Q: How can a nanobody grip a patch of helices and loops made mostly of nonpolar side chains, with only a few charges to pair with? The target is a ParB/Sulfiredoxin domain-containing protein from Microbacteriaceae.

Target sequence: MLWHPDPAAHDYDAAASYLALTIRAKDARRIADRLRAAKSTSFKAKDILRASALPLLPRDNPDVAKQLGRIAVGEPLSPCLIVRGDLAGGRPAQIADGYHRVCASNYIDEDADIPVRIVGL

Starting nanobody: QVQLVESGGGLVQPGGSLRLSCVASGFTGIVVYSNWFRQAPGKEREFVAGVLRKLDITYYADSVKGRFTVSRDDAKNTVYLQMNSLKPEDTGVYYCKRLYLHENLVLWGQGTQVTVSS

The two are predicted to dock like this:
């Protein structure tokens, strides 16, 4: 799968909007800013889903199918934005942006390396 | 290492058919997709048809849907493009493209010419 080297500018806004459902909006924006400054790394698709306690969405889910179509024609995907979980506190990782891309990548290969930016809460 | 070779192009009249082949030689890791692209004179290379290898899902450009069919023979490491009801606007050089999962290795073939003319 082809990946852009960096997330799009609007992906950080999407991540902040997602996080604002569970933390204060000011803190969500601060995390999005830290994600923007974070170095790129990678994790396997299966490990991201498991650490996030999220299901593998069906491949006929409209948004997953859209990402599979992009992969099929060679369009690059945007790297994912993740908030690190807290194992001791029982909080799973959060896929702040890119859940459907993780699912689509998992269908190609569950061991696929997904580029991410990741920060703590 | 891995090499893609297209064949099956030629000159055909409108309404005719051609079958293109793309043979991969060499061995490498997991294949993500095998696609066909084409480039008409003076135009940019455009997607025609392809298949996601693992899911066996096929995709077609609107301009060829219903006329072209992608198939494959895994034992021969070959992908085919059956082109029916050919039109002059299908004229161009047809390329196969393959993406491998690890290292995002992209391979292109050398191309095969398809000419549809009266």

A: Such a surface offers few polar anchors, leaving shape and exposed backbone to work with. Every structure and every shift in binding described here is computed, not measured. Numbering runs sequentially along each chain rather than by an antibody scheme.

Q: Binder L99, in CDR3, grazes target M1 and L2. What does L99I do?

A: It is expected to hurt badly, and no reliable pose emerges. Isoleucine branches closer to the backbone, which may not fit here.

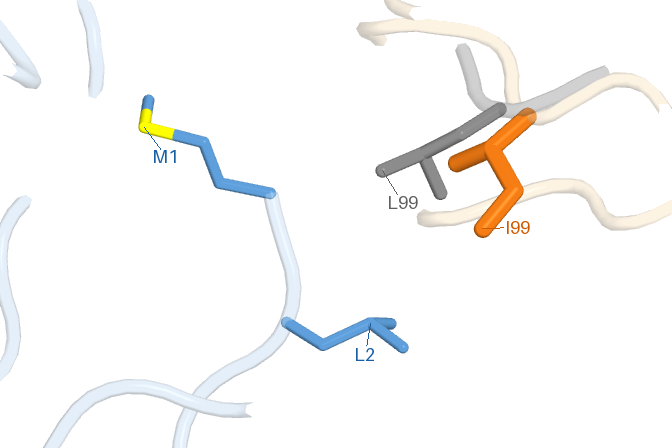
L99I near target M1 and L2, with the old side chain gray, the new one orange and target residues blue. Only one of the repeated predictions is pictured each time, with dashes for its possible hydrogen bonds; a bond that most other predictions lack is treated as absent in the text.

Q: Y33 in CDR1 rests on target I71, A72 and G74, and L55 in CDR2 on L68 and Y107. What about Y33D/L55R?

A: This should hurt greatly too, leaving no credible complex. Putting charges against nonpolar surface is probably costly, though either change could be responsible.

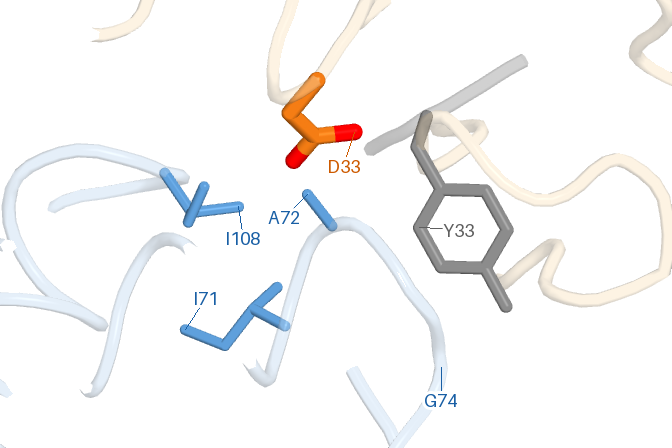
Y33D with target I71, A72, G74 and I108.

Q: Neither binder V31, in CDR1, nor I57, in CDR2, keeps steady contact with the target. And V31I/I57M?

A: The pair is expected to help, and becomes the best design so far. I31 stays out of contact, M57 brushes target R59 and L68, and binder L52 gains target I108. Slightly fuller CDR2 packing may be the reason.

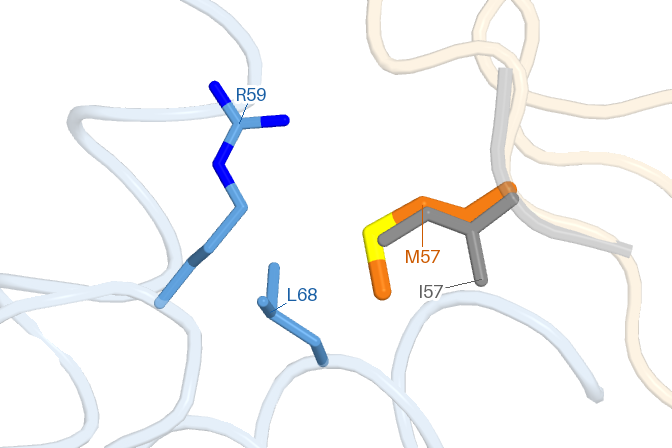
I57M beside target R59 and L68.

Q: In that design, Y33 lies on target A72 and G74, and Y59 in CDR2 on G69 and A72. How does Y33R/Y59K fare?

A: It is expected to hurt severely, with no dependable pose. Rings can lie flat over glycine and alanine, which flexible, charged side chains probably do poorly.

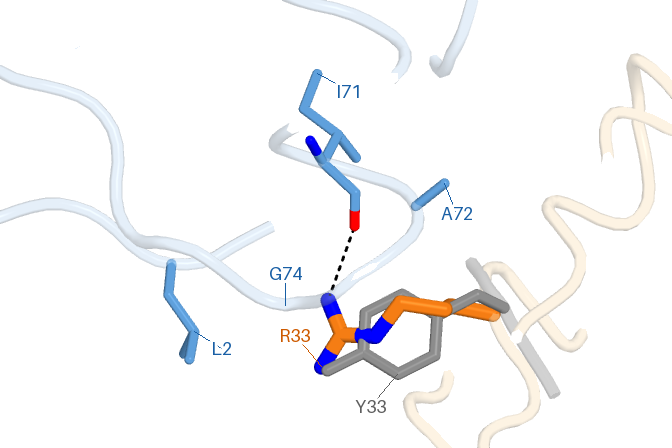
Y33R with target L2, I71, A72 and G74.

Q: Y59 covers target G69 and A72, while N104 in CDR3 hydrogen-bonds to the backbone of target M1 and leans on L2. What of Y59L/N104I?

A: That is expected to hurt. L59 only skims G69, A72 and V73, and I104 skims M1 and L2 without the hydrogen bond. These losses seem to outweigh a new bond from binder K54 to the target's I108 backbone and M57 packing on L68.

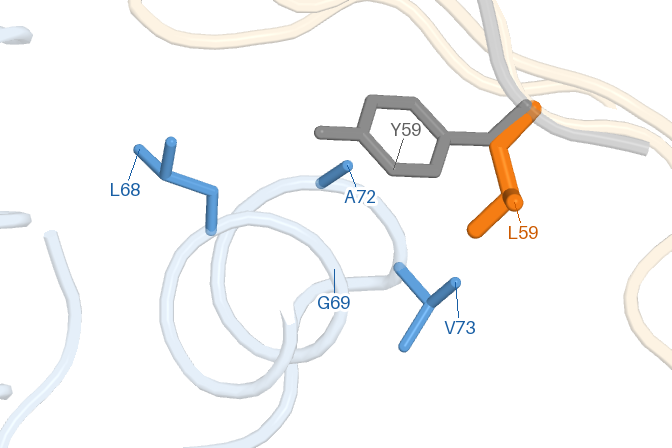
Y59L with target L68, G69, A72 and V73.

Q: K54, in CDR2, lightly touches target Y107, I108 and D109. What happens with K54I?

A: Predicted binding is essentially unchanged, so the lysine stays. I54 does settle against I108, but an added nonpolar contact need not bring a gain.

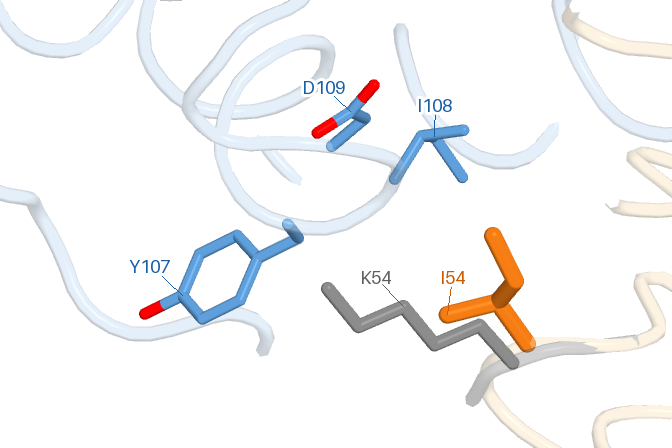
K54I beside target Y107, I108 and D109.

Q: V32 in CDR1 sits against target I108, and L52 in CDR2 against L68, I71, A72 and I108. What about V32K/L52M?

A: The expectation is that it hurts a great deal, and the binder cannot be placed reliably. A charge beside I108 or the loss of leucine's branched shape could each explain it.

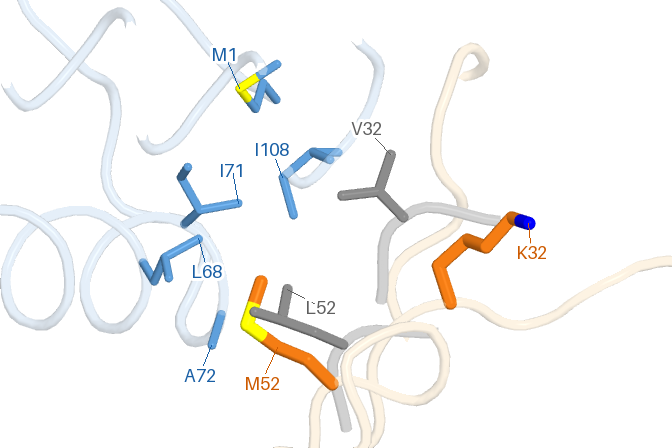
V32K/L52M with target M1, L68, I71, A72 and I108.

Q: R53, in CDR2, has no lasting target contact, and K54 still grazes target Y107, I108 and D109. And R53E/K54Q?

A: This is expected to help greatly, making it the best design so far. E53 remains out of contact and Q54 packs against I108, while binder L52 loses I108 and N104 loses its bond to M1. The contacts don't explain the gain. The loop's altered charge may matter, although removing the lysine alone made no difference.

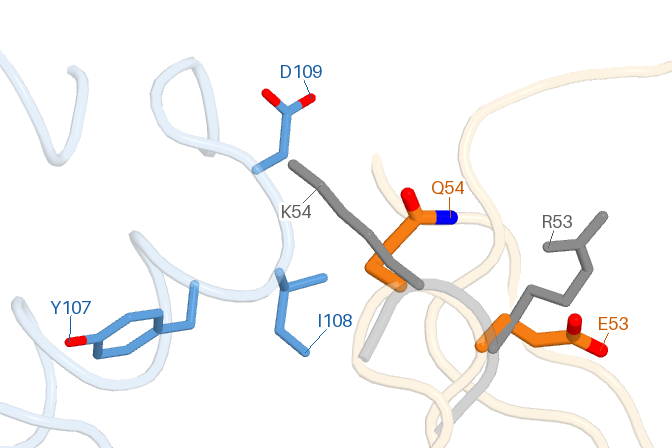
R53E/K54Q near target Y107, I108 and D109.

Q: L52 now meets target L68, I71 and A72, and L99 meets M1 and L2. What does L52I/L99M do?

A: It should hurt heavily, with no trustworthy pose. Both remain nonpolar, so shape is the likely problem at one position or both.

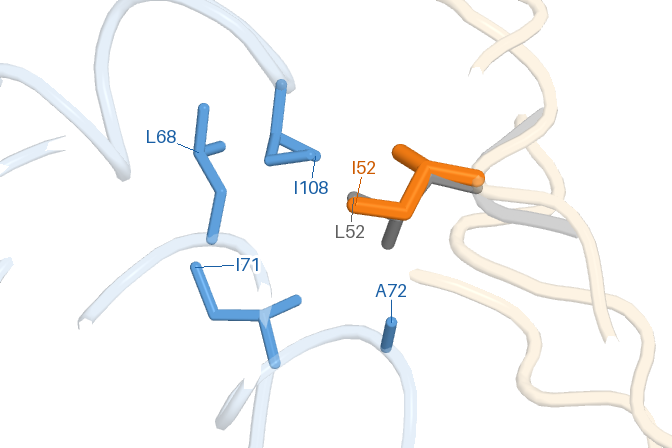
L52I with target L68, I71, A72 and I108.

Q: V32 contacts target M1 and I108, and L55 contacts L68 and Y107. How about V32T/L55F?

A: It is expected to hurt sharply, and no convincing complex forms. Threonine brings a hydroxyl to a nonpolar spot, and phenylalanine may be too bulky.

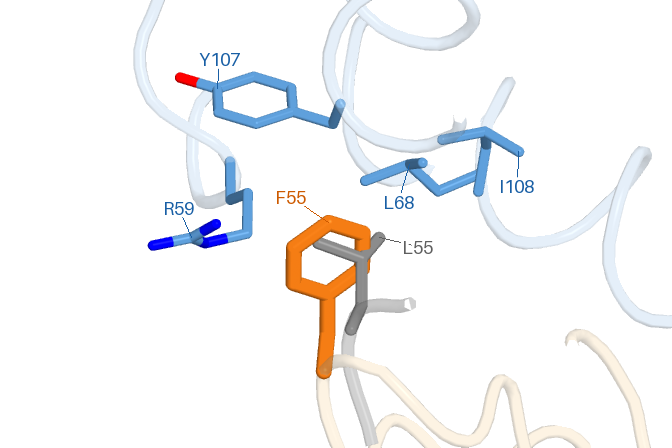
L55F with target R59, L68, Y107 and I108.

Q: L101 in CDR3 lies against target M1 and D109, and N104 now just brushes M1 and L2. What of L101I/N104G?

A: The pair is expected to hurt. I101 keeps both contacts and adds target A112, while G104 has no steady contact. Glycine may loosen the loop, or isoleucine may fit less well.

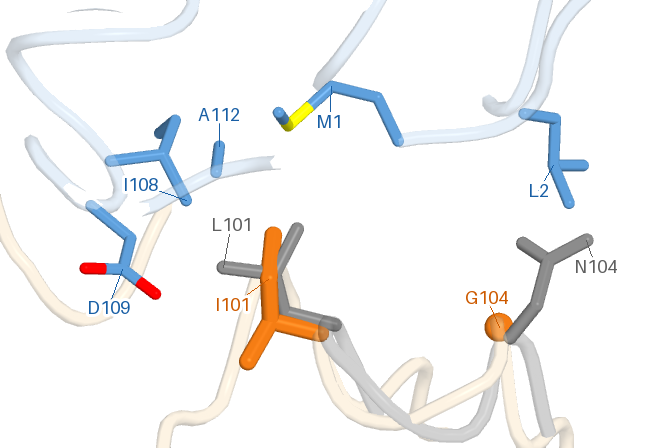
L101I/N104G with target M1, L2, I108, D109 and A112.

Q: With L52 on target L68, I71 and A72, and L101 on M1 and D109, what does L52P/L101Y do?

A: It is expected to hurt badly, leaving the pose uncertain. Proline may distort CDR2, and tyrosine may crowd the CDR3 contact.

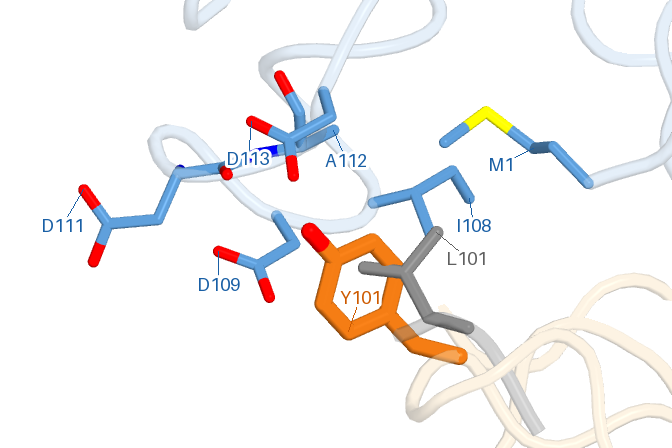
L101Y with target M1, I108, D109, D111, A112 and D113.

Q: K97, at the base of CDR3, makes no steady target contact. What about K97S?

A: It is expected to help, and is kept in the best design so far. S97 doesn't reach the target either, but binder V106 now packs on target L2, and L52 regains I108. The smaller residue perhaps lets CDR3 settle differently.

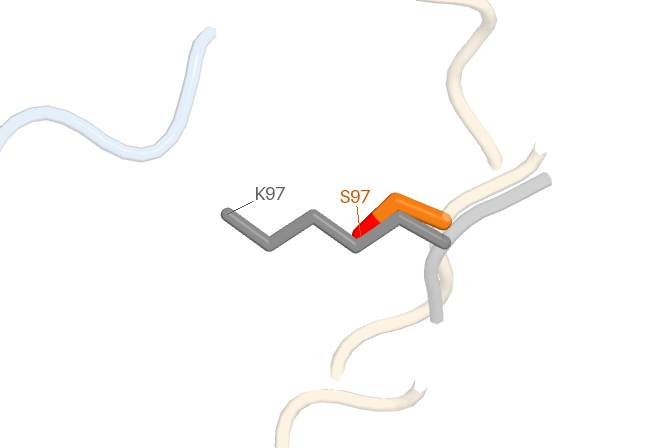
K97S, with no target residue close enough to be drawn.

Q: V32 rests on target M1 and I108, and L99 on M1 and L2. And V32Y/L99F?

A: Together they should hurt greatly, and no reliable pose is found. Two rings near M1 may be more than the space allows.

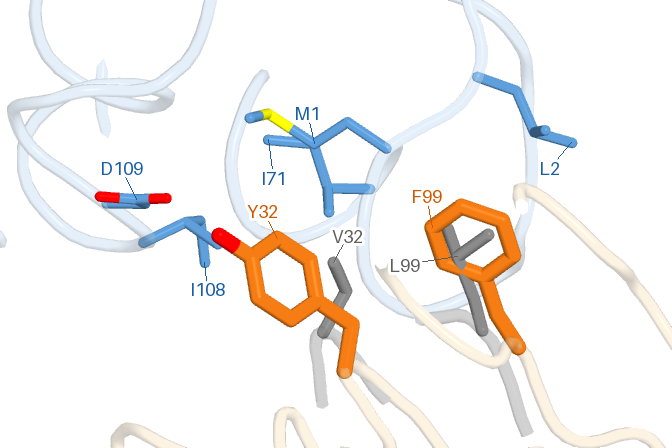
V32Y/L99F with target M1, L2, I71, I108 and D109.

Q: M57 grazes target R59, and L101 touches M1, D109 and A112. How does M57Y/L101W fare?

A: It is expected to hurt substantially. Y57 loses contact, while W101 packs on target M1, S105, I108 and A112 and bonds backbone to backbone with M1. Other backbone bonds appear, but binder F47 loses target V73, and L52 loses I71 and I108. The larger residues may pull the binder off its nonpolar footing.

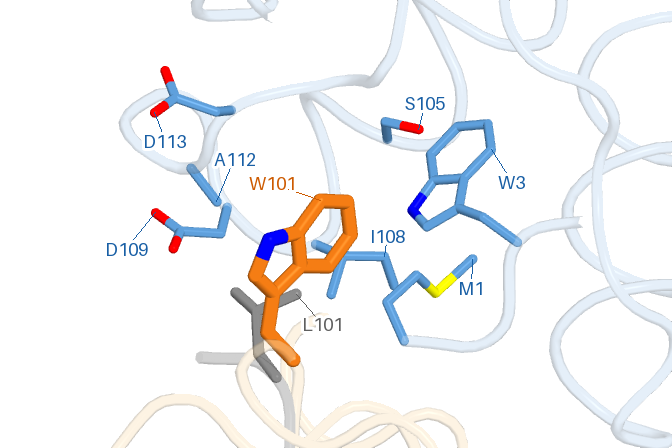
L101W with target M1, W3, S105, I108, D109 and A112.

Q: L55 packs against target L68 and Y107, and Y59 against G69 and A72. What about L55T/Y59L?

A: Expect it to hurt a lot. T55 trades its partners for target R59, including a hydrogen bond involving backbone, and L59 only skims G69, A72 and V73. Binder Y33 gains A72 and M57 gains L68, but that apparently cannot replace the lost packing.

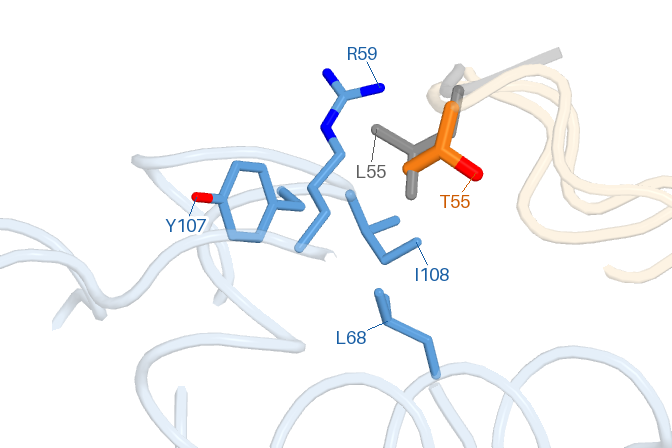
L55T with target R59, L68, Y107 and I108.

Q: L99 still lies on target M1 and L2. What does L99F do alone?

A: It is expected to make no real difference, and is not kept. F99 holds both contacts, though binder V32 loses M1. This points to V32Y, alone or in combination, as the trouble in V32Y/L99F.

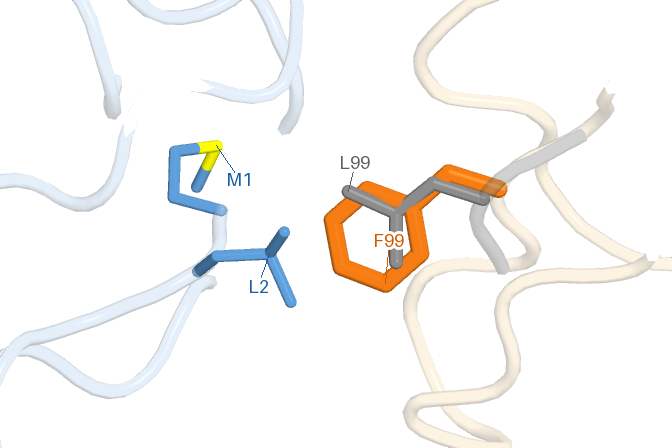
L99F beside target M1 and L2.

Q: L52 touches target L68, I71, A72 and I108, and L55 touches L68 and Y107. What of L52W/L55V?

A: It is expected to hurt severely, with no credible pose. Tryptophan may overfill its space while valine falls short.

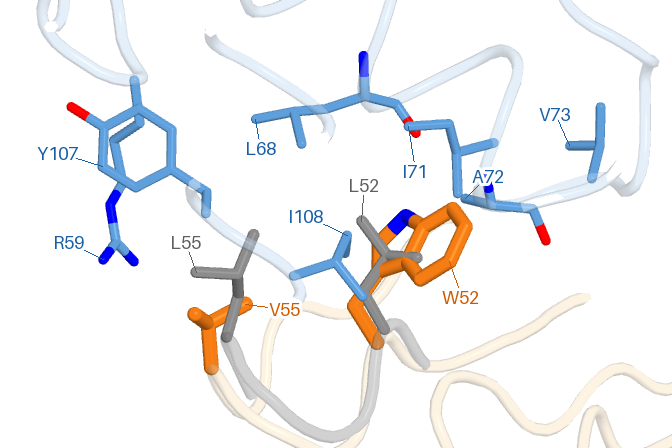
L52W/L55V laid onto the earlier design's pose, with target L68, I71, A72, Y107 and I108.

Q: Which design is best overall?

A: The one carrying V31I/R53E/K54Q/I57M/K97S. It is predicted to bind far better than the start, and its modelled interface is confident.

Final nanobody: QVQLVESGGGLVQPGGSLRLSCVASGFTGIIVYSNWFRQAPGKEREFVAGVLEQLDMTYYADSVKGRFTVSRDDAKNTVYLQMNSLKPEDTGVYYCSRLYLHENLVLWGQGTQVTVSS

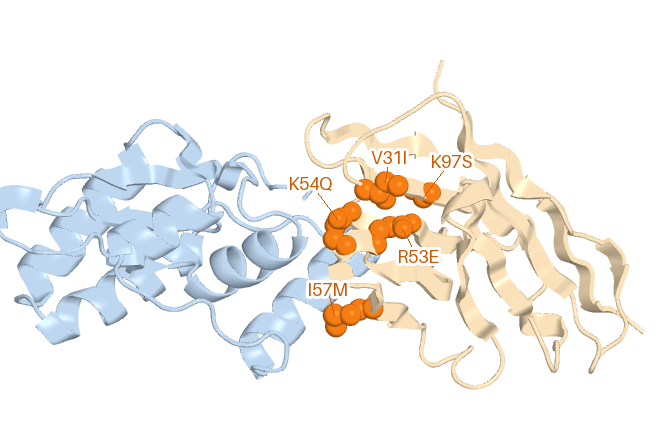
The final complex, with the target pale blue, the binder pale orange and side chains that differ from the start as orange spheres.

Q: What does this target want from a binder?

A: The predictions favor compact nonpolar side chains on its helices: binder L52 and L55 over target L68, I71, A72 and Y107, and V32 against I108. Binder Y33 and Y59 lay rings over target G74, G69 and A72, framework F47 covers V73, and N35 bonds to the A72 backbone. In CDR3, L99, L101 and V106 cover target M1 and L2, and H102 hydrogen-bonds to D109. Position 99 accepts leucine or phenylalanine, but not isoleucine.

The predictions disfavor charge at binder 32, 33, 55 and 59, and resizing or reshaping 32, 52, 55 and 101, though these changes all came in pairs. The predicted gains come from positions that had little or no target contact, so keep the nonpolar core and tune the residues around it.